# Shaping a minibinder for a fructose transporter subunit

A phenylalanine on a loop marks one end of the binding site on our target, subunit IIA of a PTS fructose transporter from Bacillota. From there a hydrophobic surface runs alongside a helix, bordered by charged residues.

The target: MDKIIVKDLINLSLRAKDKENAIKEMASMMESCQRLNDKEEYIRVVMEREGLSTTGIGFGVGIPHGKSNSVNIPTLAFGRSREGIEWQSLDDKPVHMVFLIGVPESSASNEHLRILALLSRKLMDENFRKNLMEIENEDELLSILGEVFKHIAA

The starting binder, with 69 residues and two helices: DDEEQLEKMIISLLMIMLEVFLEAIEENEEKGDDEEGSEEIEEFKEEFEAFVPEFKEYLKEMREREREQ

Structure prediction before any mutation:
């Protein structure tokens, strides 16, 4: 069970309306998948980083992230909100897709960057973004995200 | 995609990756020098060095497309 993302880390109908509540909602998903040993500490780390500068990078995408001893294995959670989440994004528009990244401090020094680099290459692709907004089948979405990160190991 | 918005997104992604890179350097210095830590930093450098040219080429292709329009 060393995969970075599993089906229960995908939520196609996030309820949160703002950044902090979205991170809390998704961290609860990570906790329920045994990815966190201290959910509150993980949320604190992610929110502290978010306070330095927004991870709302445009095109409705947010990439909140944190490296912490509270994370058990490298983890990606994906959340979607068709209504939108207030994220103080650089383009002043709501976030509709959230990629929450958690990395243990015990991971190799380059693990966090490897995950970000793989994700960033895909986020530049308009068709990738459109597919993730349109897909309603969680198994299909898991297959797409799993392929992106297939070489990431715990 | 609007080229200006895409450039802003790419710059934001590069800044986030640079931040993570600098954090990794600081962590390695705090842990002290050892063979395992040195190898991890070298792998980090390789990932970052590979990423930057890919973004530069993508931006170049986008500018060429805009100029042709």
């Amino acid at each position: 069970m060393d995969k970075i993302i599993v089906k229960d880390l995908i939520n196609l109908s996030l309820r949160a309306k703002d950044k902090e509540n979205a991170i809390k909602e998704m961290a609860s998903m990570m906790e329920s998948c045994q990815r966190l040993n201290d959910k509150e500490e993980y949320i604190r780390v992610v929110m502290e980083r978010e306070g330095l500068s927004t991870t709302g990078i445009g095109f409705g995408v947010g990439i909140p992230h944190g490296k912490s001893n509270s994370v058990n294995i490298p983890t990606l959670a994906f959340g979607r909100s068709r209504e939108g989440i207030e994220w103080q994004s650089l383009d002043d528009k709501p976030v509709h897709m959230v990629f929450l990244i958690g990395v243990p401090e015990s991971s190799a020094s380059n693990e966090h960057l490897r995950i970000l680099a793989l994700l960033s290459r895909k986020l530049m692709d308009e068709n990738f973004r459109k597919n993730l907004m349109e897909i309603e089948n969680e198994d299909e979405l898991l297959s797409i995200l799993g392929e992106v990160f297939k070489h990431i190991a715990a | 995609d609007d080229e200006e918005q895409l450039e802003k997104m790419i710059i934001s992604l590069l800044m986030i990756m640079l931040e993570v890179f600098l954090e990794a350097i600081e962590e390695n210095e705090e842990k002290g020098d050892d063979e395992e830590g040195s190898e991890e930093i070298e792998e980090f450098k390789e990932e970052f060095e590979a990423f930057v040219p890919e973004f530069k080429e993508y931006l170049k292709e986008m500018r060429e497309r805009e100029r042709e329009q």

All structures and binding effects here are inferred by computation, and none is measured. Each design is made from the running best and compared with it.

## The first helix and its margins

Q: Binder Val20 rests against target His112, Leu113 and Leu116. In which direction does V20H push predicted binding?

A: Downward. His20 hydrogen-bonds to target His65 but loses His112. That bond probably does not repay the cost of burying a polar ring beside leucines.

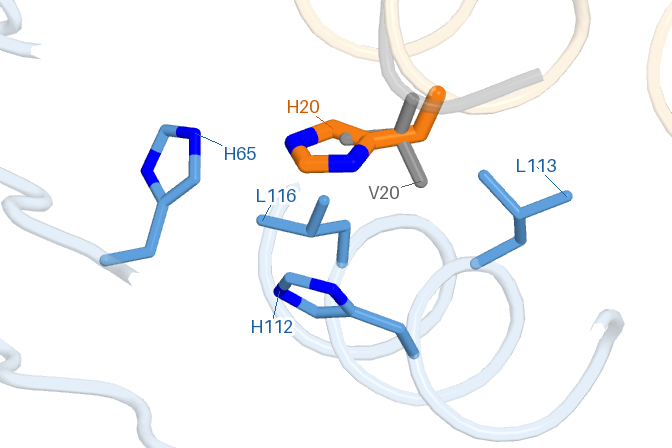
V20H, with the old side chain gray, the new one orange, and target His65, His112, Leu113 and Leu116 blue. Here and below, any dashes link polar atoms that lie close in one sampled model; the text goes by what most predictions agree on, which may be fewer bonds.

Q: Binder Glu27 and Glu54 form salt bridges with target Lys67 and Arg121, while binder Tyr58 touches target Met124 and hydrogen-bonds to its backbone. Hypothetically, would E27L, E54F and Y58R make binding worse or better?

A: Neither, by prediction. Leu27 only grazes the target and Arg58 loses steady contact, but Phe54 reaches Met124, perhaps offsetting the losses.

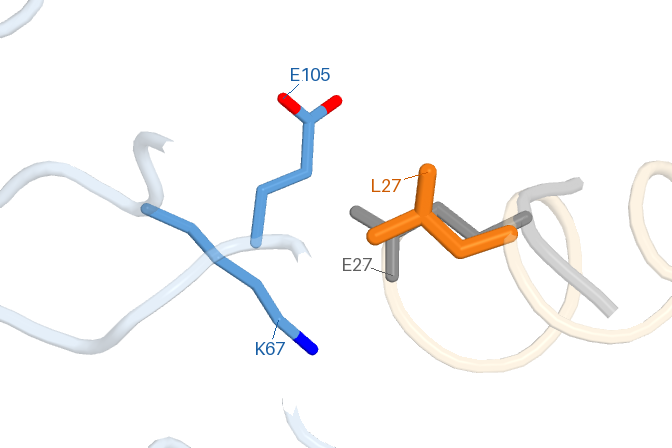
E27L beside target Lys67 and Glu105.

Q: Binder Ile16 lies against target Ile63 and Leu116. Does I16M do anything to binding at all?

A: Not really; it is predicted to be neutral. Met16 trades Ile63 for target Thr55 and His65, apparently an even exchange, and binder Glu23 gains a salt bridge to target Arg49.

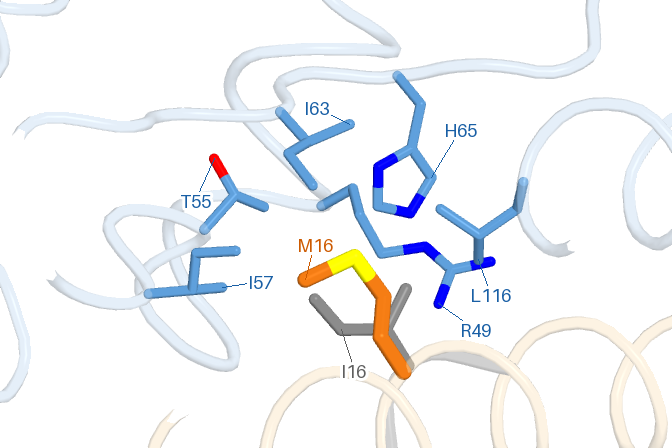
I16M among target Thr55, Ile63, His65 and Leu116.

Q: Binder Val20 meets target His112, Leu113 and Leu116, binder Phe44 also touches Leu113, and binder Asn28 has no steady partner. Should a design with V20I, N28I and F44V keep, gain or lose binding?

A: It is expected to gain, and it replaces the starting design as the running best. Ile20 retains His112 and Leu113, Ile28 reaches target Ser109, and Val44 meets target Ser109 and Asn110, although binder Phe51 leaves target Arg121. Closer packing near Ser109 may help, but no single mutation can take the credit.

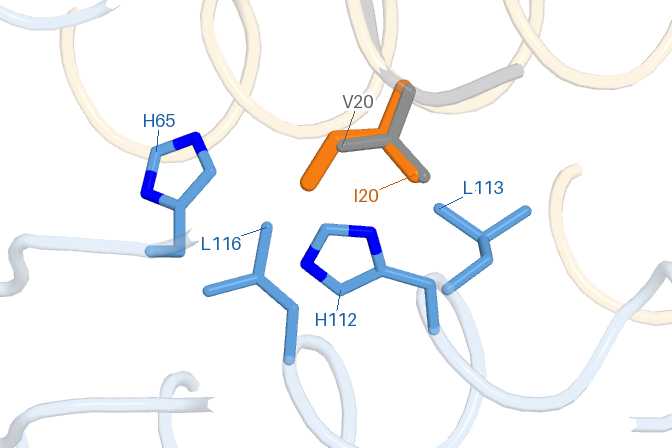
V20I among target His65, His112, Leu113 and Leu116.

## The rim and the adjoining core

Q: Binder Asp2 grazes target Phe59, binder Glu27 pairs with target Lys67 near target Glu105, and binder Ile28 touches target Ser109. Is complex formation favored or disfavored by D2E, E27M and I28M?

A: Disfavored, in the model. Met28 keeps Ser109, but the Lys67 bridge goes, Glu2 sits near the negative target Glu126, and binder Asp1 slips from Phe59. Repulsion may contribute, though the mutations are not separated here.

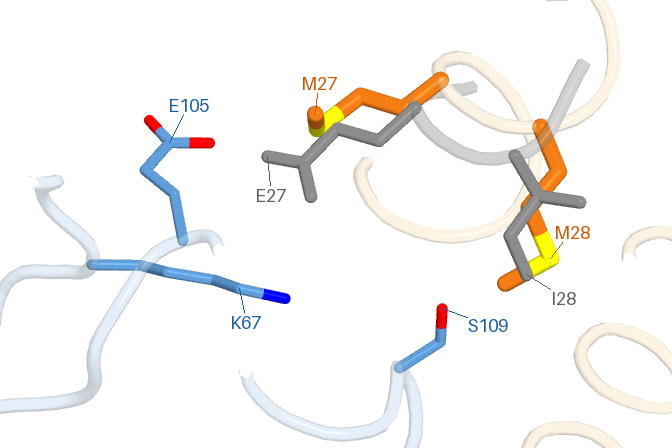
E27M and I28M near target Lys67, Glu105 and Ser109.

Q: Binder Lys60 makes no lasting contact with the target. True or false: K60S would boost affinity.

A: False; computed affinity stays level. Ser60 finds no partner either, as suits a position outside the interface.

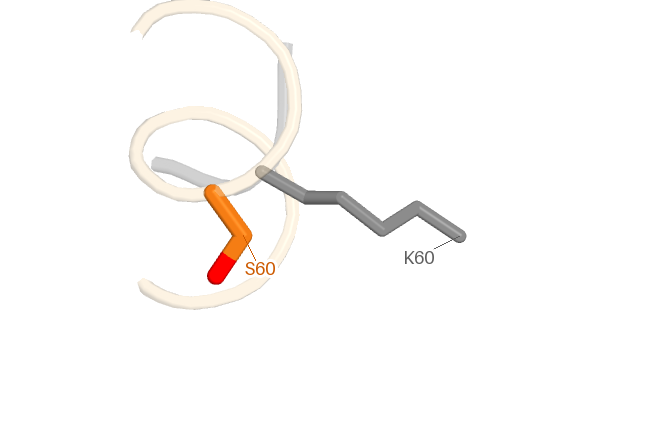
K60S, with no target residue near enough to draw.

Q: Binder Gln5 leans on target Phe59. Which way does Q5A push predicted binding?

A: Nowhere; it stays put. Alanine still touches the ring, suggesting that the glutamine amide adds little.

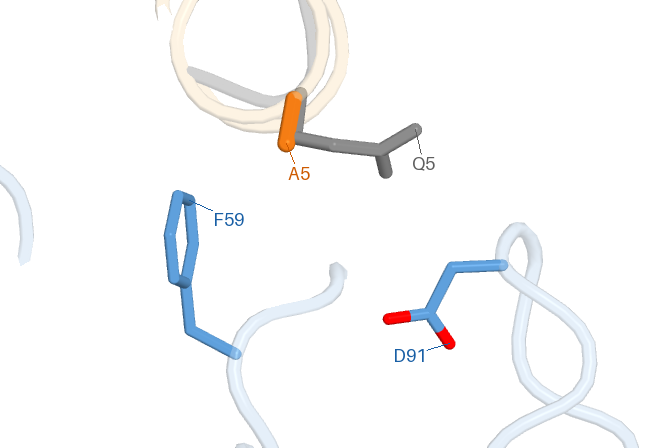
Q5A near target Phe59 and Asp91.

Q: Binder Ile16 still touches target Ile63 and Leu116, now with binder Ile20 a turn away. Would I16M make this binder worse or better?

A: Neither, the prediction says. Met16 again swaps Ile63 for target Thr55 and His65. Ile20 gains Leu116 while binder Phe51 loses target Ser120, so the changes may cancel.

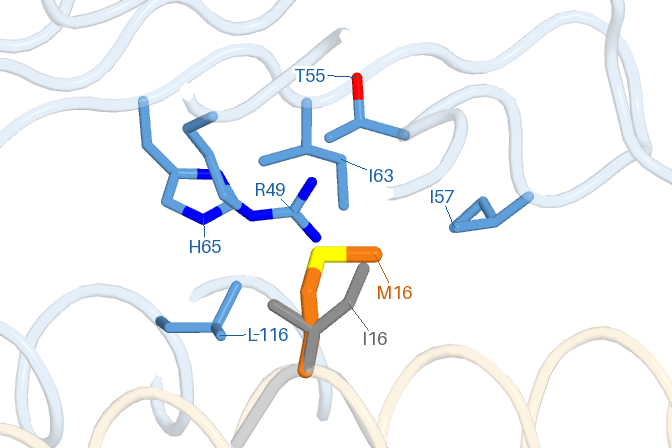
I16M beside target Thr55, Ile63, His65 and Leu116.

Q: Binder Glu27 bridges to target Lys67 but lies close to target Glu105. Does E27F affect binding at all?

A: Not appreciably, as modelled. Phe27 holds no steady contact. Losing an attraction and a repulsion together plausibly costs little.

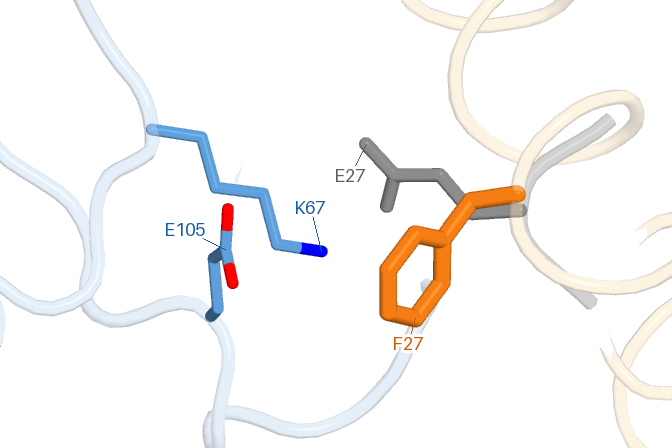
E27F near target Lys67 and Glu105.

## Along the target helix

Q: Binder Glu40 only brushes target Ser109. Is the E40L design expected to keep, gain or lose binding?

A: It is predicted to lose binding. Leu40 finds no stable partner, binder Val44 leaves Ser109, and binder Phe48 leaves target Leu113. The mutation may shift how the second helix sits.

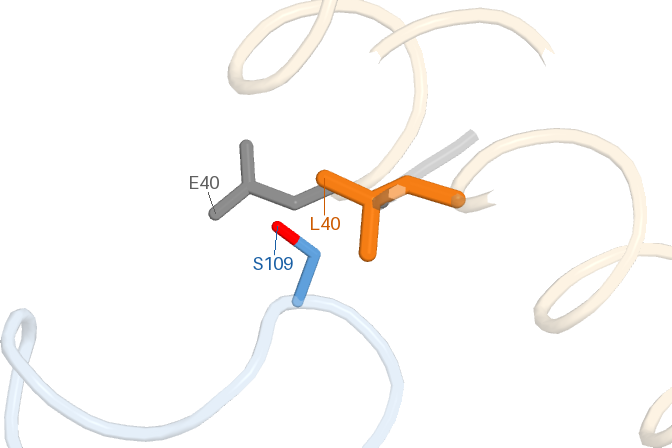
E40L beside target Ser109.

Q: Binder Glu19 pairs with target Arg49, binder Val44 touches target Ser109 and Asn110, and binder Glu47 lies along target Leu113 and Arg114. Do E19D, V44I and E47D favor or disfavor the complex?

A: They disfavor it, by prediction. Ile44 keeps the same partners, but Asp19 loses the salt bridge, and Asp47 gives up Leu113 while hydrogen-bonding to target Asn110. Aspartate, a carbon shorter than glutamate, may lack the reach at either position.

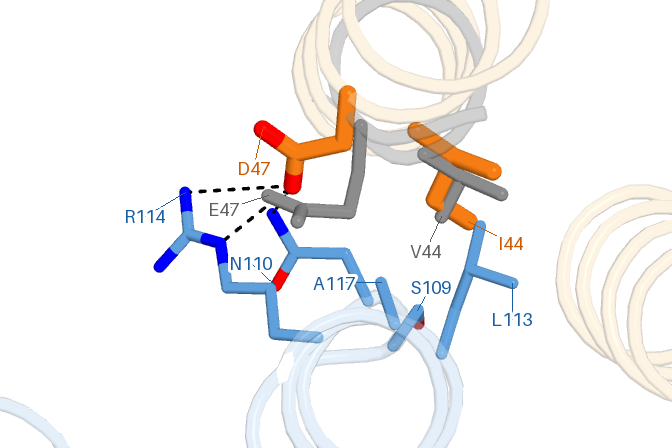
E47D and V44I facing target Ser109, Asn110, Leu113 and Arg114.

Q: Binder Phe21 sits against target Leu113. True or false: F21R would raise affinity.

A: False; predicted affinity falls sharply, and the binder can no longer be placed reliably. A charge probably suits this hydrophobic spot poorly and may disturb the binder's own fold.

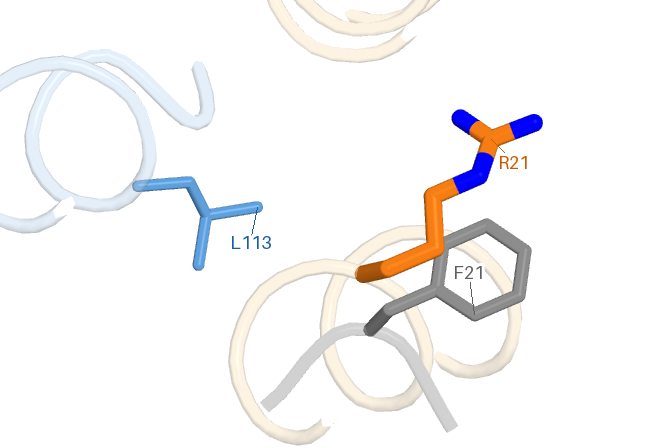
F21R beside target Leu113.

Q: Binder Ile20 contacts target His112 and Leu113. In which direction does I20A move computed binding?

A: It stays about where it is. Ala20 keeps Leu113, while binder Glu23 reaches target Lys67 and hydrogen-bonds to His112, and binder Ala24 meets target Ser109. These neighbors may compensate for the smaller side chain.

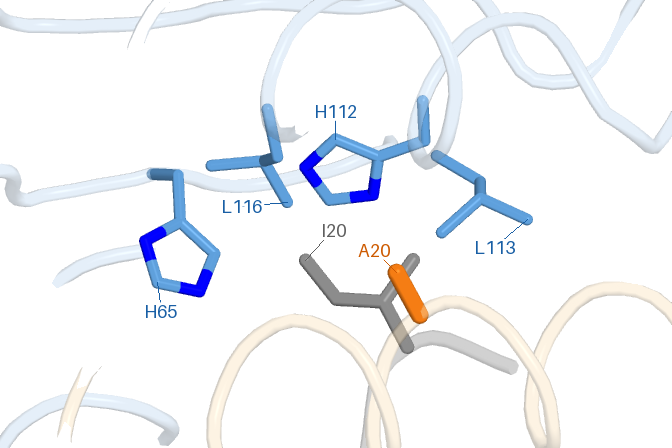
I20A among target His65, His112, Leu113 and Leu116.

Q: Binder Phe48 rests on target Leu113. Hypothetically, would F48Y make binding worse or better?

A: Better, in the prediction, and this design becomes the running best. Tyr48 merely skims Leu113, while binder Ile20 gains target Leu116. The helices may settle differently, but the contacts do not clearly explain the gain.

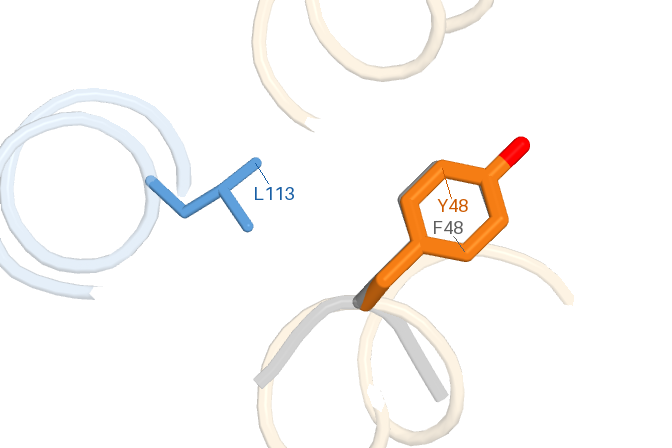
F48Y beside target Leu113.

Q: Binder Glu40 brushes target Ser109, binder Phe51 covers target Ala117 and Ser120, and binder Phe55 meets target Ser120, Arg121 and Met124. Do E40V, F51H and F55Y do anything to binding?

A: Yes, they greatly weaken predicted binding, and no trustworthy bound arrangement emerges. More polar rings may fit poorly here, though losing Glu40 could also contribute.

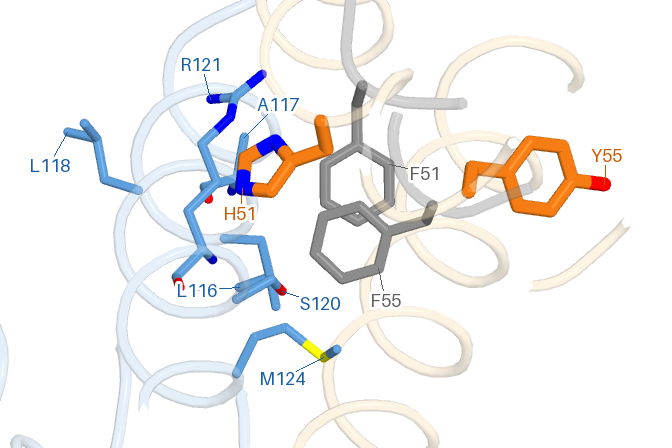
F51H and F55Y laid onto the earlier design's pose, near target Ala117, Ser120, Arg121 and Met124.

Q: Binder Glu47 lies against target Leu113 and Arg114. Should we expect E47L to keep, gain or lose binding?

A: A large loss is predicted. Leu47 keeps both partners and adds target Asn110, while binder Phe51 loses target Ser120. A negative charge near Arg114 probably matters, even without a steady salt bridge.

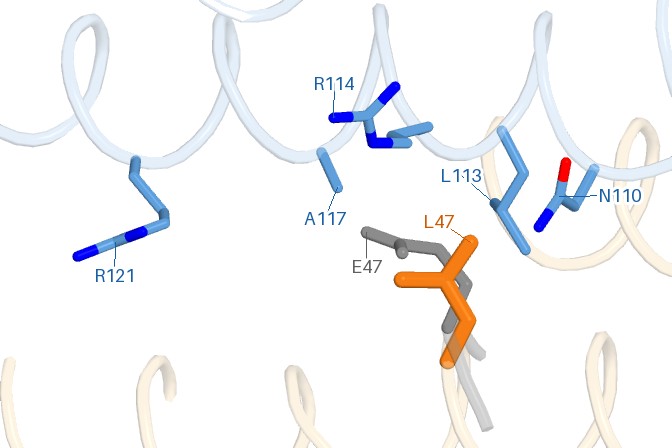
E47L facing target Asn110, Leu113 and Arg114.

## Between the target's loop and helix

Q: Binder Ser12 touches target Ile57, binder Glu19 bridges to target Arg49, and binder Phe55 meets target Ser120, Arg121 and Met124. Is the complex favored or disfavored by S12V, E19Y and F55W?

A: Strongly disfavored, as computed. Val12 adds target Leu90 and Tyr19 adds target Leu52, but the salt bridge disappears, Trp55 misses Arg121, and binder Ile16 leaves target Leu116. Lost charge pairing or added bulk could be responsible.

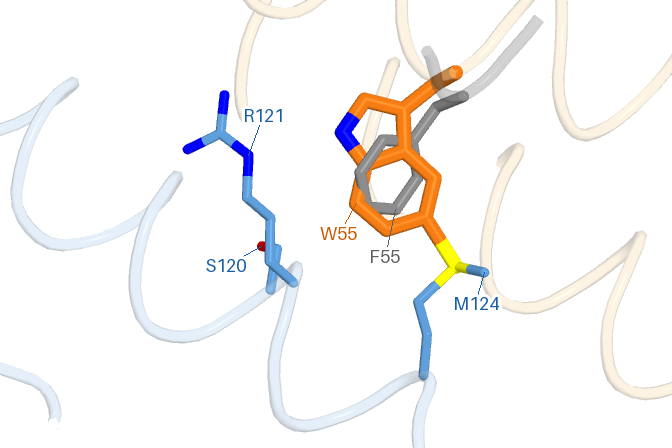
F55W against target Ser120, Arg121 and Met124.

Q: Binder Ile16 touches target Ile63 and Leu116, in a running best that now carries Tyr48. True or false: I16M would boost affinity.

A: True; predicted affinity rises, and the mutation is kept. Met16 reaches target Thr55 and His65 while holding both Leu116 and Ile63. Retaining Ile63 may be what separates this design from the two neutral ones with the same mutation.

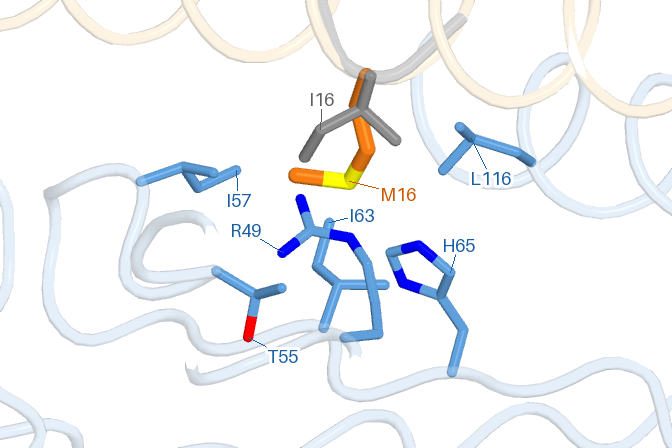
I16M surrounded by target Thr55, Ile63, His65 and Leu116.

## What the target wants

This last design is the best overall. It carries I16M, V20I, N28I, F44V and F48Y, and is predicted to bind far better than the start.

Its sequence: DDEEQLEKMIISLLMMMLEIFLEAIEEIEEKGDDEEGSEEIEEVKEEYEAFVPEFKEYLKEMREREREQ

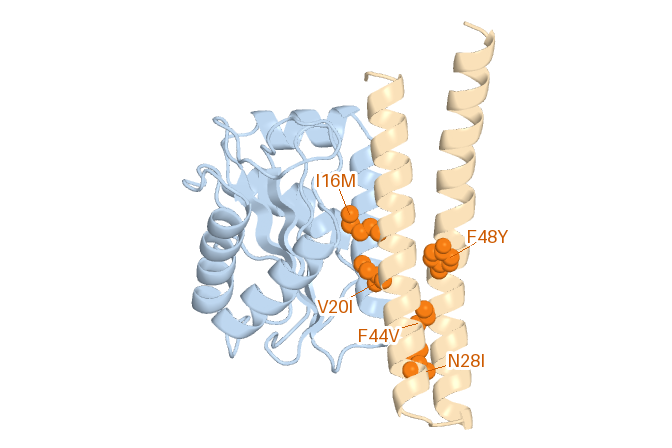
The final complex, with the target pale blue, the binder pale orange, and side chains that differ from the start as orange spheres.

The predictions favor a hydrophobic face on the binder's first helix. Binder Leu6, Met9, Ile10, Leu13 and Met17, none varied here, cover the target from Ile57 and Phe59 across to Leu116 and Met124. Binder position 16 favors methionine when it can also hold target Ile63. Position 20 accepts isoleucine or alanine, whereas histidine fares worse than valine, and position 21 strongly prefers phenylalanine to arginine.

On the binder's second helix, the predictions favor Tyr48 and support keeping Phe51 and Phe55, though those two are changed only in combinations. Likewise, binder Ile28 and Val44, beside target Ser109, are supported only as part of a group.

Around this core, binder positions 5, 27 and 60 tolerate the single mutations tried. The predictions favor glutamate at 40, especially at 47 beside target Arg114, and probably at 19 opposite target Arg49. They argue against shortening the latter pair together, replacing these glutamates with hydrophobic residues, or putting a positive charge against target Leu113.